Side-chain swaps in a minibinder against an Rpc25 protein

The target was an RNA polymerase III subunit Rpc25 domain-containing protein from Rhabditida.

Target sequence: MFILSLLRDTVAIKPHQLSSDQQMVIKKRLNERLANKVVPDLGLCICVYDISEIGDSYILPGEGDCRVRVTFRMIVFRPFVDEVIEAKVVGSSRQGLTLSVEFFEDIFVPAEKLPEPHVFEEDGQVWYWEYAQEDGEPPAKLYMDPGKIVRFRTTELIFKDLKPELSQEERKTEKSMEIKGTMASTGLGCVGWWTADDEDEEAVEDEQDEQEIKTEAS

Starting minibinder: MSEEEEPEYIAGKQAEAMLESFERQGLSRAELERVGDLMEDLLAQRPNVFGRLYLDAYRRALRAR

Structure prediction before any mutation:
């Protein structure tokens, strides 16, 4: 879910800042530039972890600032494909569910990736998994409504190219990463579904009780 | 647990996921503490990617290890 990524970048700093404050100024500049920004094909940058190397500084003709090449490690939010993540449902529509991990909300589970059979209720704009029950009971409706905590598997990370015609303001606000996921496998969906089923996983205890019974019967 | 809409529960789960991710990457306890300090510095400088609640959950989860 999170990685340390080694990056290189060129930072502009004022000449008087090349003194003993150099490390702190460089970290501040890198965070201003990268924190809470998506770097294409990498992920959502969180903050600078450390600086590995401060290269040579130079001044371009006509500029007042020094340019410094820096090698650093960045904390980056980047789920792996097939990674299972817990998230909160924050949106629900006929197209699917929008999920949140608080600091990132471009997470989508398409309707066709919900557990089958899945049914959409128009009145509440909510999905439920129709869970067949034995013993003549009616099927259970297991809802995936906003506010629920769900477990999903990451299927794809999509990085969008910023078009050259975008204004500088549009580029500052454009989110260029989207996570796609699925809940269409055992153990996925609302986390509470499996804690109820997991009570049958006390079969280890039931197996021990059965072994005691077998010992008595044999 | 699906009825847990409280921000504290979500922050706790995500904080543990962050610690597990960095532990799998081989970060030491001192390095994990540094992550918390860096997040606090970021929180102090601008409207944050993480809230105070998330940072408090991270530090709580780290102390519990």
């Amino acid at each position: 879910m999170f990685i340390l990524s080694l990056l290189r970048d060129t930072v502009a700093i004022k000449p008087h800042q090349l003194s003993s404050d150099q490390q702190m100024v460089i970290k501040k500049r890198l965070n201003e530039r990268l924190a809470n920004k998506v770097v294409p094909d990498l992920g959502l940058c969180i903050c600078v972890y450390d600086i590995s190397e401060i290269g040579d500084s130079y001044i371009l003709p006509g500029e007042g600032d020094c340019r410094v090449r820096v090698t650093f490690r960045m904390i980056v939010f980047r789920p792996f494909v097939d990674e299972v993540i817990e998230a909160k449902v924050v949106g629900s529509s006929r197209q699917g569910l929008t999920l949140s991990v608080e600091f990132f909300e471009d997470i989508f589970v398409p309707a066709e990736k919900l557990p089958e059979p899945h049914v959409f209720e128009e009145d509440g704009q909510v999905w439920y998994w129709e869970y067949a029950q034995e013993d003549g009971e009616p099927p259970a409706k297991l809802y995936m409504d906003p506010g629920k905590i769900v477990r999903f598997r990451t299927t794809e990370l999509i990085f969008k190219d910023l078009k050259p015609e975008l204004s500088q303001e549009e580029r500052k606000t454009e989110k260029s990463m989207e996570i796609k996921g699925t809940m269409a496998s055992t153990g996925l969906g609302c986390v509470g579904w499996w804690t109820a089923d997991d009570e049958d996983e006390e079969a280890v205890e039931d197996e021990q009780d059965e072994q005691e019974i077998k010992t008595e019967a044999s | 647990m699906s009825e847990e809409e409280e921000p504290e529960y979500i922050a706790g789960k995500q904080a543990e996921a962050m610690l597990e991710s960095f532990e799998r990457q081989g970060l030491s306890r001192a390095e994990l503490e540094r992550v918390g300090d860096l997040m606090e510095d970021l929180l102090a400088q601008r409207p944050n990617v993480f809230g105070r609640l998330y940072l408090d959950a991270y530090r709580r989860a780290l102390r519990a290890r």

All structures and binding effects described here were computed, and none was measured.

The first step was S21Y, in binder helix 1. The starting design, our initial reference, could not be placed reliably on the target, so Ser21 had no assignable partners. Following the swap, the complex was predicted to be less stable. The variant's placement was also uncertain, leaving the loss unexplained.

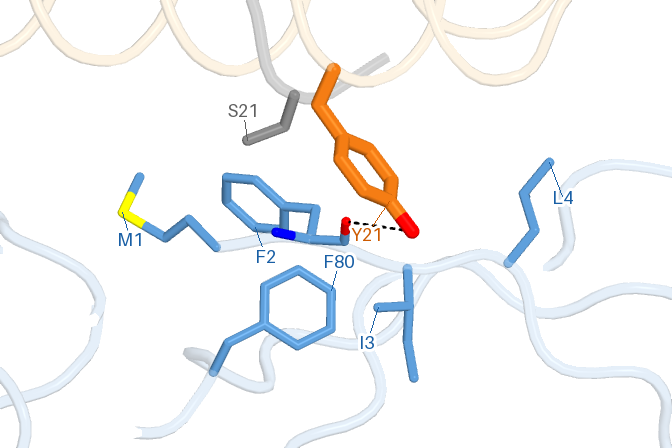
S21Y near target Met1, Phe2, Ile3, Leu4 and Phe80, with the old side chain gray, the new one orange and target residues blue. These views use one predicted model apiece and draw its polar contacts as dashes; the text goes by what most predictions agree on, which may be fewer bonds.

The second step, S21L, put leucine at the same position. The result was a loss in predicted affinity, again without a dependable binding mode. Since both larger side chains fared worse, serine's small size or its hydroxyl may have mattered.

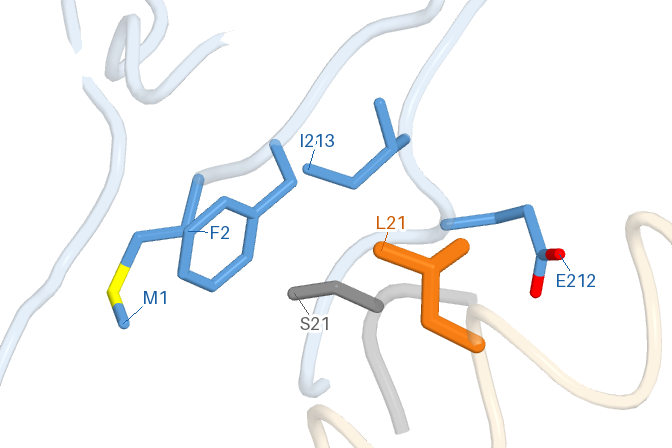
S21L with target Met1, Phe2, Glu212 and Ile213.

Step three, E31V, exchanged an acid in helix 2, its partners unknown, for a branched hydrophobic residue. The sequence containing it was predicted to bind more loosely. No trustworthy geometry emerged to say why, and Glu31 stayed.

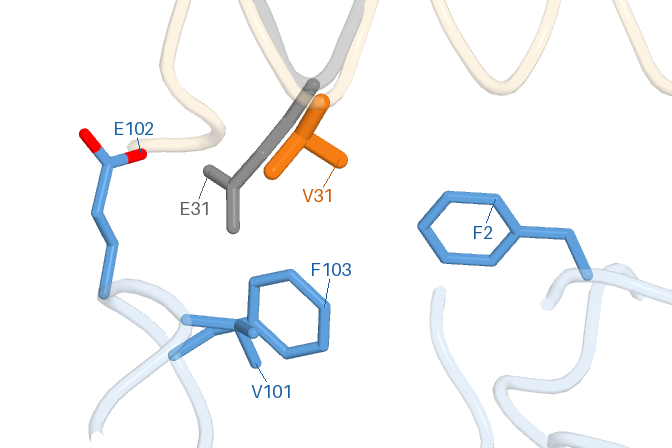
E31V with target Phe2, Val101, Glu102 and Phe103, the old binder overlaid on the new pose.

Step four, Y9L, removed an aromatic ring and hydroxyl from helix 1, where contacts were likewise undefined. Introduced into this binder, it impaired predicted binding and was dropped. The model was too uncertain to supply a cause.

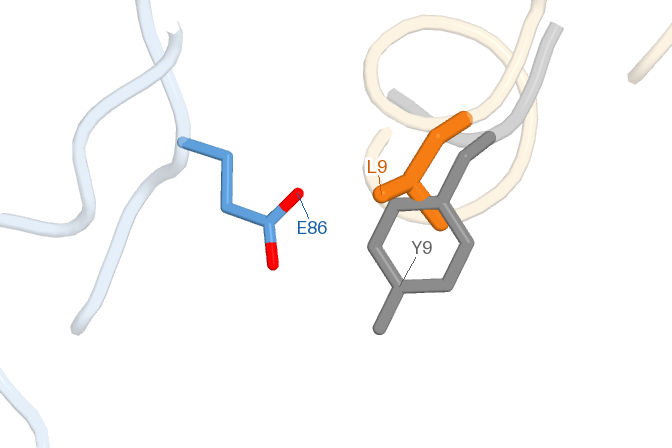
Y9L with target Glu86, the old binder overlaid on the new pose.

Step five, P7K, replaced a proline early in helix 1, also without known partners. The variant far outperformed the reference in predicted binding and took its place. The binder now had a well-defined position, although Lys7 made no lasting contact with the target. Proline lacks the amide hydrogen used in helical hydrogen bonding, so its removal probably helped by steadying the helix.

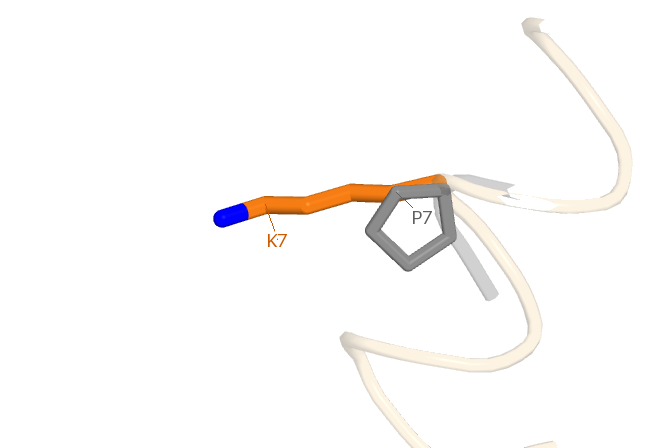
P7K, the old binder overlaid on the new pose, with no target residue near enough to draw.

Step six was E31I. In the new reference, Glu31 formed a salt bridge with target Arg73 and a backbone hydrogen bond with target Tyr49. Set against that reference, the variant's computed binding was far inferior, and it no longer docked convincingly. Neither isoleucine nor the earlier valine can pair with arginine, and both are beta-branched and less suited to helices, so either effect could have contributed.

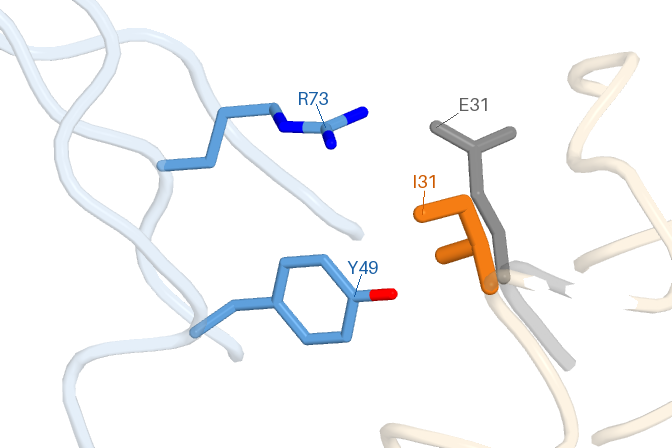
E31I with target Tyr49 and Arg73, the variant overlaid on the earlier design's pose.

Step seven combined E6R+L38E+L42Y. Glu6 in helix 1 had rested against target Ile149, while in helix 2 Leu38 lay on target Tyr49 and Leu42 only grazed target Cys47. With these swaps the modelled complex was far more stable, and all three entered the reference.

Arg6 kept the Ile149 contact and hydrogen-bonded to the backbone of target Gly147. Glu38 stayed against Tyr49 and added a salt bridge to target Lys27. Tyr42 spread across target Asn31, Ala35 and Cys47 and hydrogen-bonded to Asn36. Elsewhere, binder Gln14 reached target Val101, and binder Glu3 paired with target Lys88 while approaching the like-charged Glu102. Better charge pairing and fuller surface coverage plausibly helped, but no single swap could be credited.

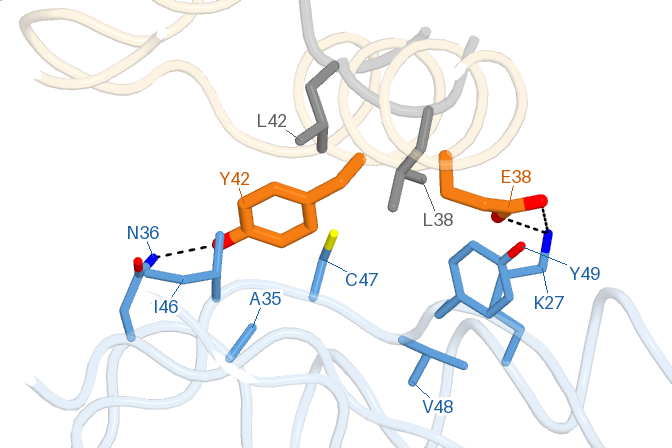
L38E+L42Y with target Lys27, Ala35, Asn36, Cys47 and Tyr49 among the residues drawn.

Step eight was A17K+E31R+V35L. Ala17 in helix 1 had brushed target Met1, Glu31 had its backbone bond with Tyr49, and Val35 in helix 2 sat against target Tyr49 and Ile75. The variant showed a large loss in predicted affinity and was set aside.

Lys17 gained a salt bridge to target Glu83 and a hydrogen bond to the Val84 backbone. Arg31 leaned on Tyr49 without the backbone bond, and Leu35 kept only Ile75. Meanwhile binder Ser21 lost its bond to target Met1 and its packing against Phe2, and binder Phe22 left target Ile3. A loosened hold on the target's first strand may have outweighed the new bonds, though the blame could not be divided.

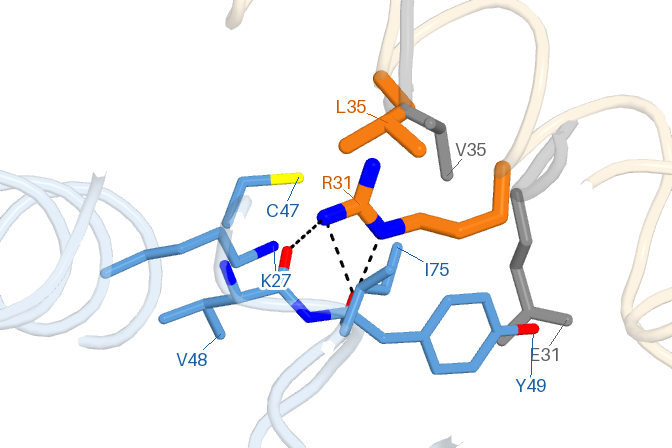
E31R+V35L with target Lys27, Cys47, Val48, Tyr49 and Ile75, the old binder overlaid on the new pose.

Step nine, Y54F, removed the hydroxyl from a helix 3 tyrosine that touched target Phe2 and Phe103. The new sequence was predicted to bind far more tightly and became the reference. Phe54 touched only Phe2, but in helix 1 Arg6 gained contact with target Lys88, and Lys7 and Ile10 with target Glu102. Hydrogen bonds from binder Gln14 to the target Glu86 backbone and from Tyr42 to target Asn36 disappeared. The hydroxyl may have been costly to bury among aromatic rings, although the contacts alone did not explain so large a gain.

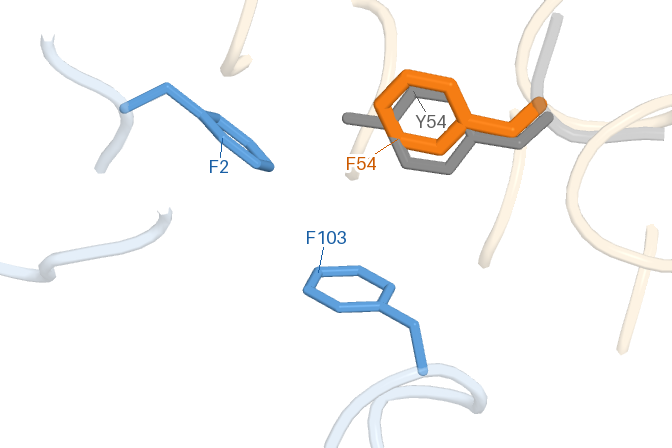
Y54F with target Phe2 and Phe103.

Step ten, Q14V, shortened a helix 1 residue that lay against target Val101 and Phe103. It had essentially no effect on predicted binding and was not kept. Val14 touched target Met1, Phe2 and Phe103, while binder Phe54 lost Phe2, suggesting an even trade of hydrophobic contacts.

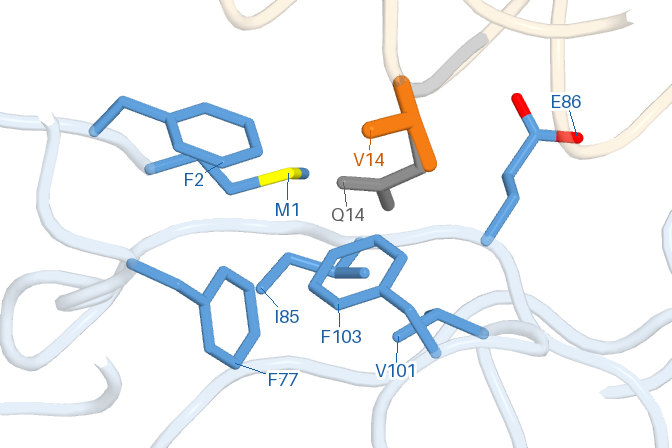
Q14V amid target residues including Met1, Phe2, Val101 and Phe103.

Step eleven, Y42M, replaced the helix 2 ring covering target Asn31, Ala35 and Cys47. The variant's modelled binding paralleled that of the reference, so Tyr42 stayed. Methionine covered the same residues, implying that this patch did not require an aromatic ring. Binder Gln14 also touched target Met1 and regained its bond to the Glu86 backbone.

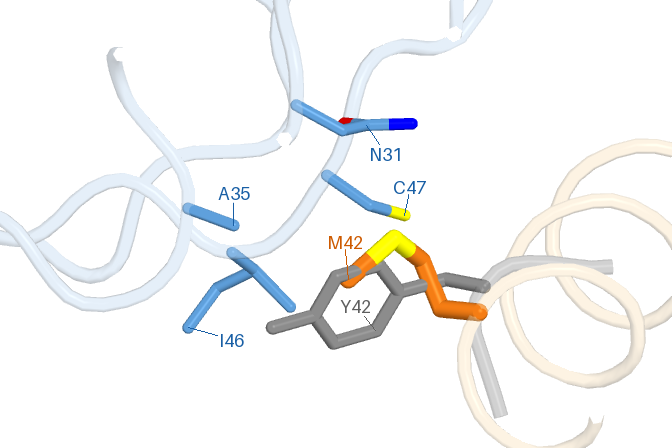
Y42M with target Asn31, Ala35, Ile46 and Cys47.

Step twelve, Q14M, returned to the glutamine beside target Val101 and Phe103. Compared with the reference, its predicted binding was indistinguishable, and Gln14 remained. Met14 kept both partners and added target Met1 and Phe2. As with valine, a more hydrophobic side chain seemed to be tolerated here without reward.

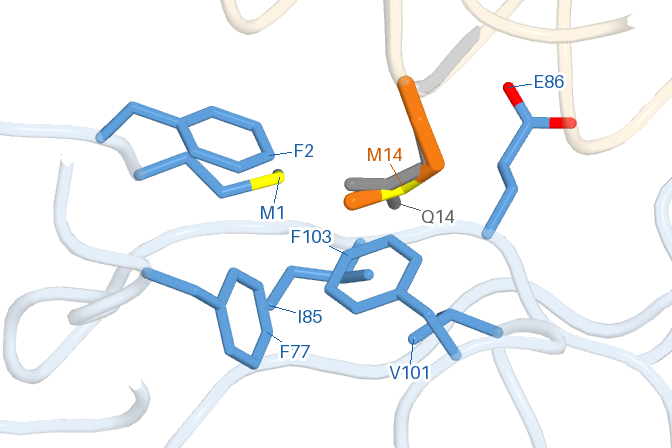
Q14M amid target residues including Met1, Phe2, Val101 and Phe103.

Step thirteen, R46H, altered a binder loop residue that just reached target Glu32. Afterwards the computed complex was about equally stable, and the reference stood. His46 had no persistent partner, so the arginine's glancing contact had probably contributed little.

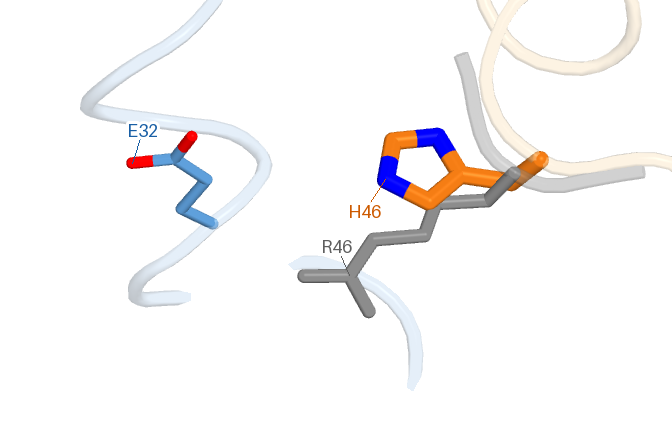
R46H with target Glu32.

Step fourteen was F22K+E31R+V35A. Phe22 in helix 1 had nestled among target Phe2, Ile3, Leu4 and Ile75, while Glu31 and Val35 both engaged target Tyr49. Predicted affinity fell sharply, and the swaps were discarded. The variant had no reliable placement from which to read contacts. Putting a charge into a hydrophobic cluster was a likely cost, but the charge reversal at position 31 and the smaller side chain at 35 could also have mattered.

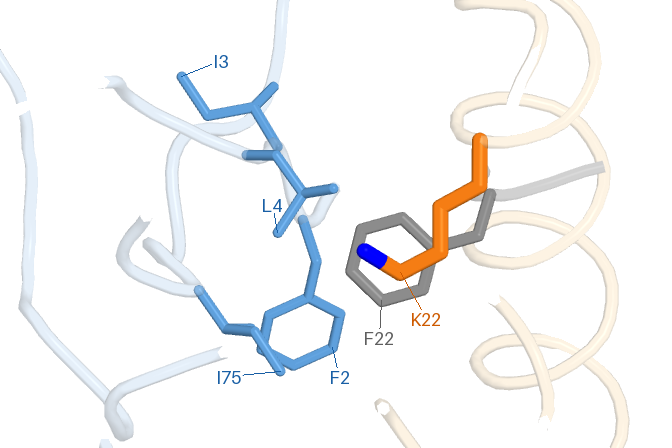
F22K with target Phe2, Ile3, Leu4 and Ile75.

Step fifteen, M18R, changed a helix 1 methionine that rested on target Phe2. The sequence carrying it was predicted to bind far more loosely and was rejected. Its position on the target became uncertain, probably because arginine's charge could not be accommodated in the nonpolar surroundings of Met18.

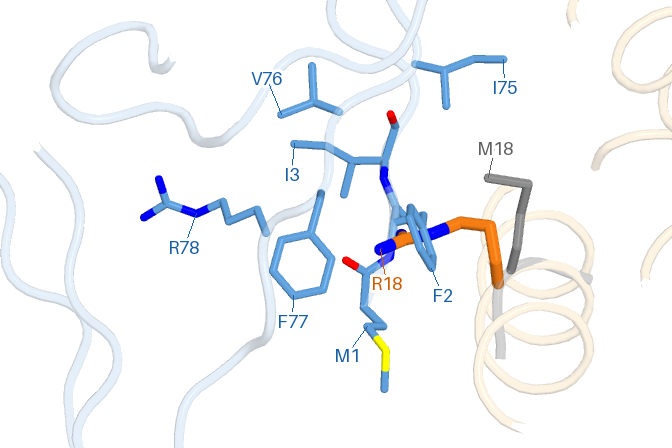
M18R near target residues including Met1, Phe2, Ile3, Ile75 and Phe77, the variant overlaid on the earlier design's pose.

Step sixteen, K13Y, replaced a helix 1 lysine that formed a salt bridge with target Glu86. The swap left expected binding about the same and was not adopted. Tyr13 lay against target Ile85 and Glu86 and hydrogen-bonded to the Val84 backbone, while binder Gln14 picked up target Met1. These contacts may have offset the lost charge pair.

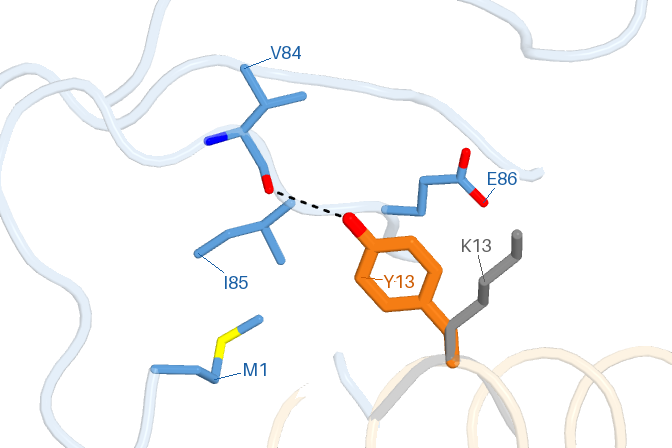
K13Y with target Met1, Val84, Ile85 and Glu86.

Step seventeen, R6T, shortened the helix 1 arginine lying along target Lys88, Gly147 and Ile149. The variant roughly matched the reference in predicted binding, and Arg6 stayed. Thr6 retained Lys88 and Ile149, and binder Gln14 regained its bond to the target Glu86 backbone. Binder Glu3 lost both its salt bridge to Lys88 and its unfavorable approach to target Glu102, changes that may have cancelled.

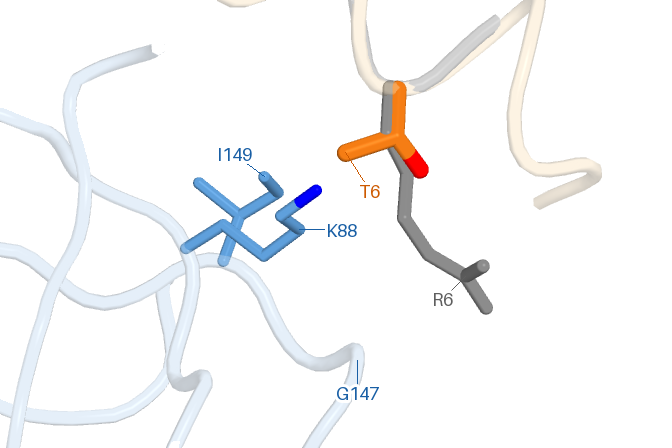
R6T with target Lys88, Gly147 and Ile149.

The best design overall was the reference from step nine, carrying E6R+P7K+L38E+L42Y+Y54F. It had a confidently modelled interface and was predicted to bind far better than the start.

Its sequence was: MSEEERKEYIAGKQAEAMLESFERQGLSRAELERVGDEMEDYLAQRPNVFGRLFLDAYRRALRAR

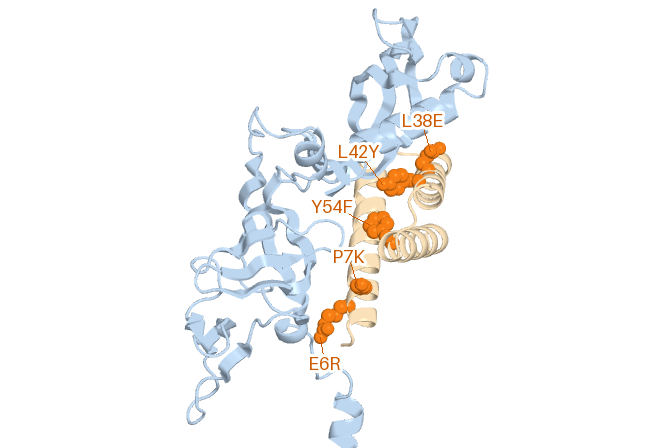
The whole final complex, with the target pale blue, the binder pale orange and side chains that differ from the start as orange spheres.

For this target, the predictions favored a nonpolar core around its first strand. Binder Met18, Phe22 and Phe54 all met target Phe2, and phenylalanine was much preferred to tyrosine at position 54. Beside them, the small Ser21 and the polar Gln25 hydrogen-bonded to the strand's backbone. Earlier in helix 1, Tyr9 bonded to target Glu86 and Ile10 lay against target Val101 and Ile149. On helix 2, the favored arrangement had Glu31 and Val35 at target Tyr49, an acid at 38 facing target Lys27, and tyrosine or methionine at 42, though positions 35 and 38 were never changed alone.

Binder positions 6, 13, 14 and 46 tolerated the single swaps tried. The predictions disfavored proline at 7, leucine at 9, bulk at 21, beta-branched hydrophobic residues at 31, and a positive charge in the core at 18 and probably at 22.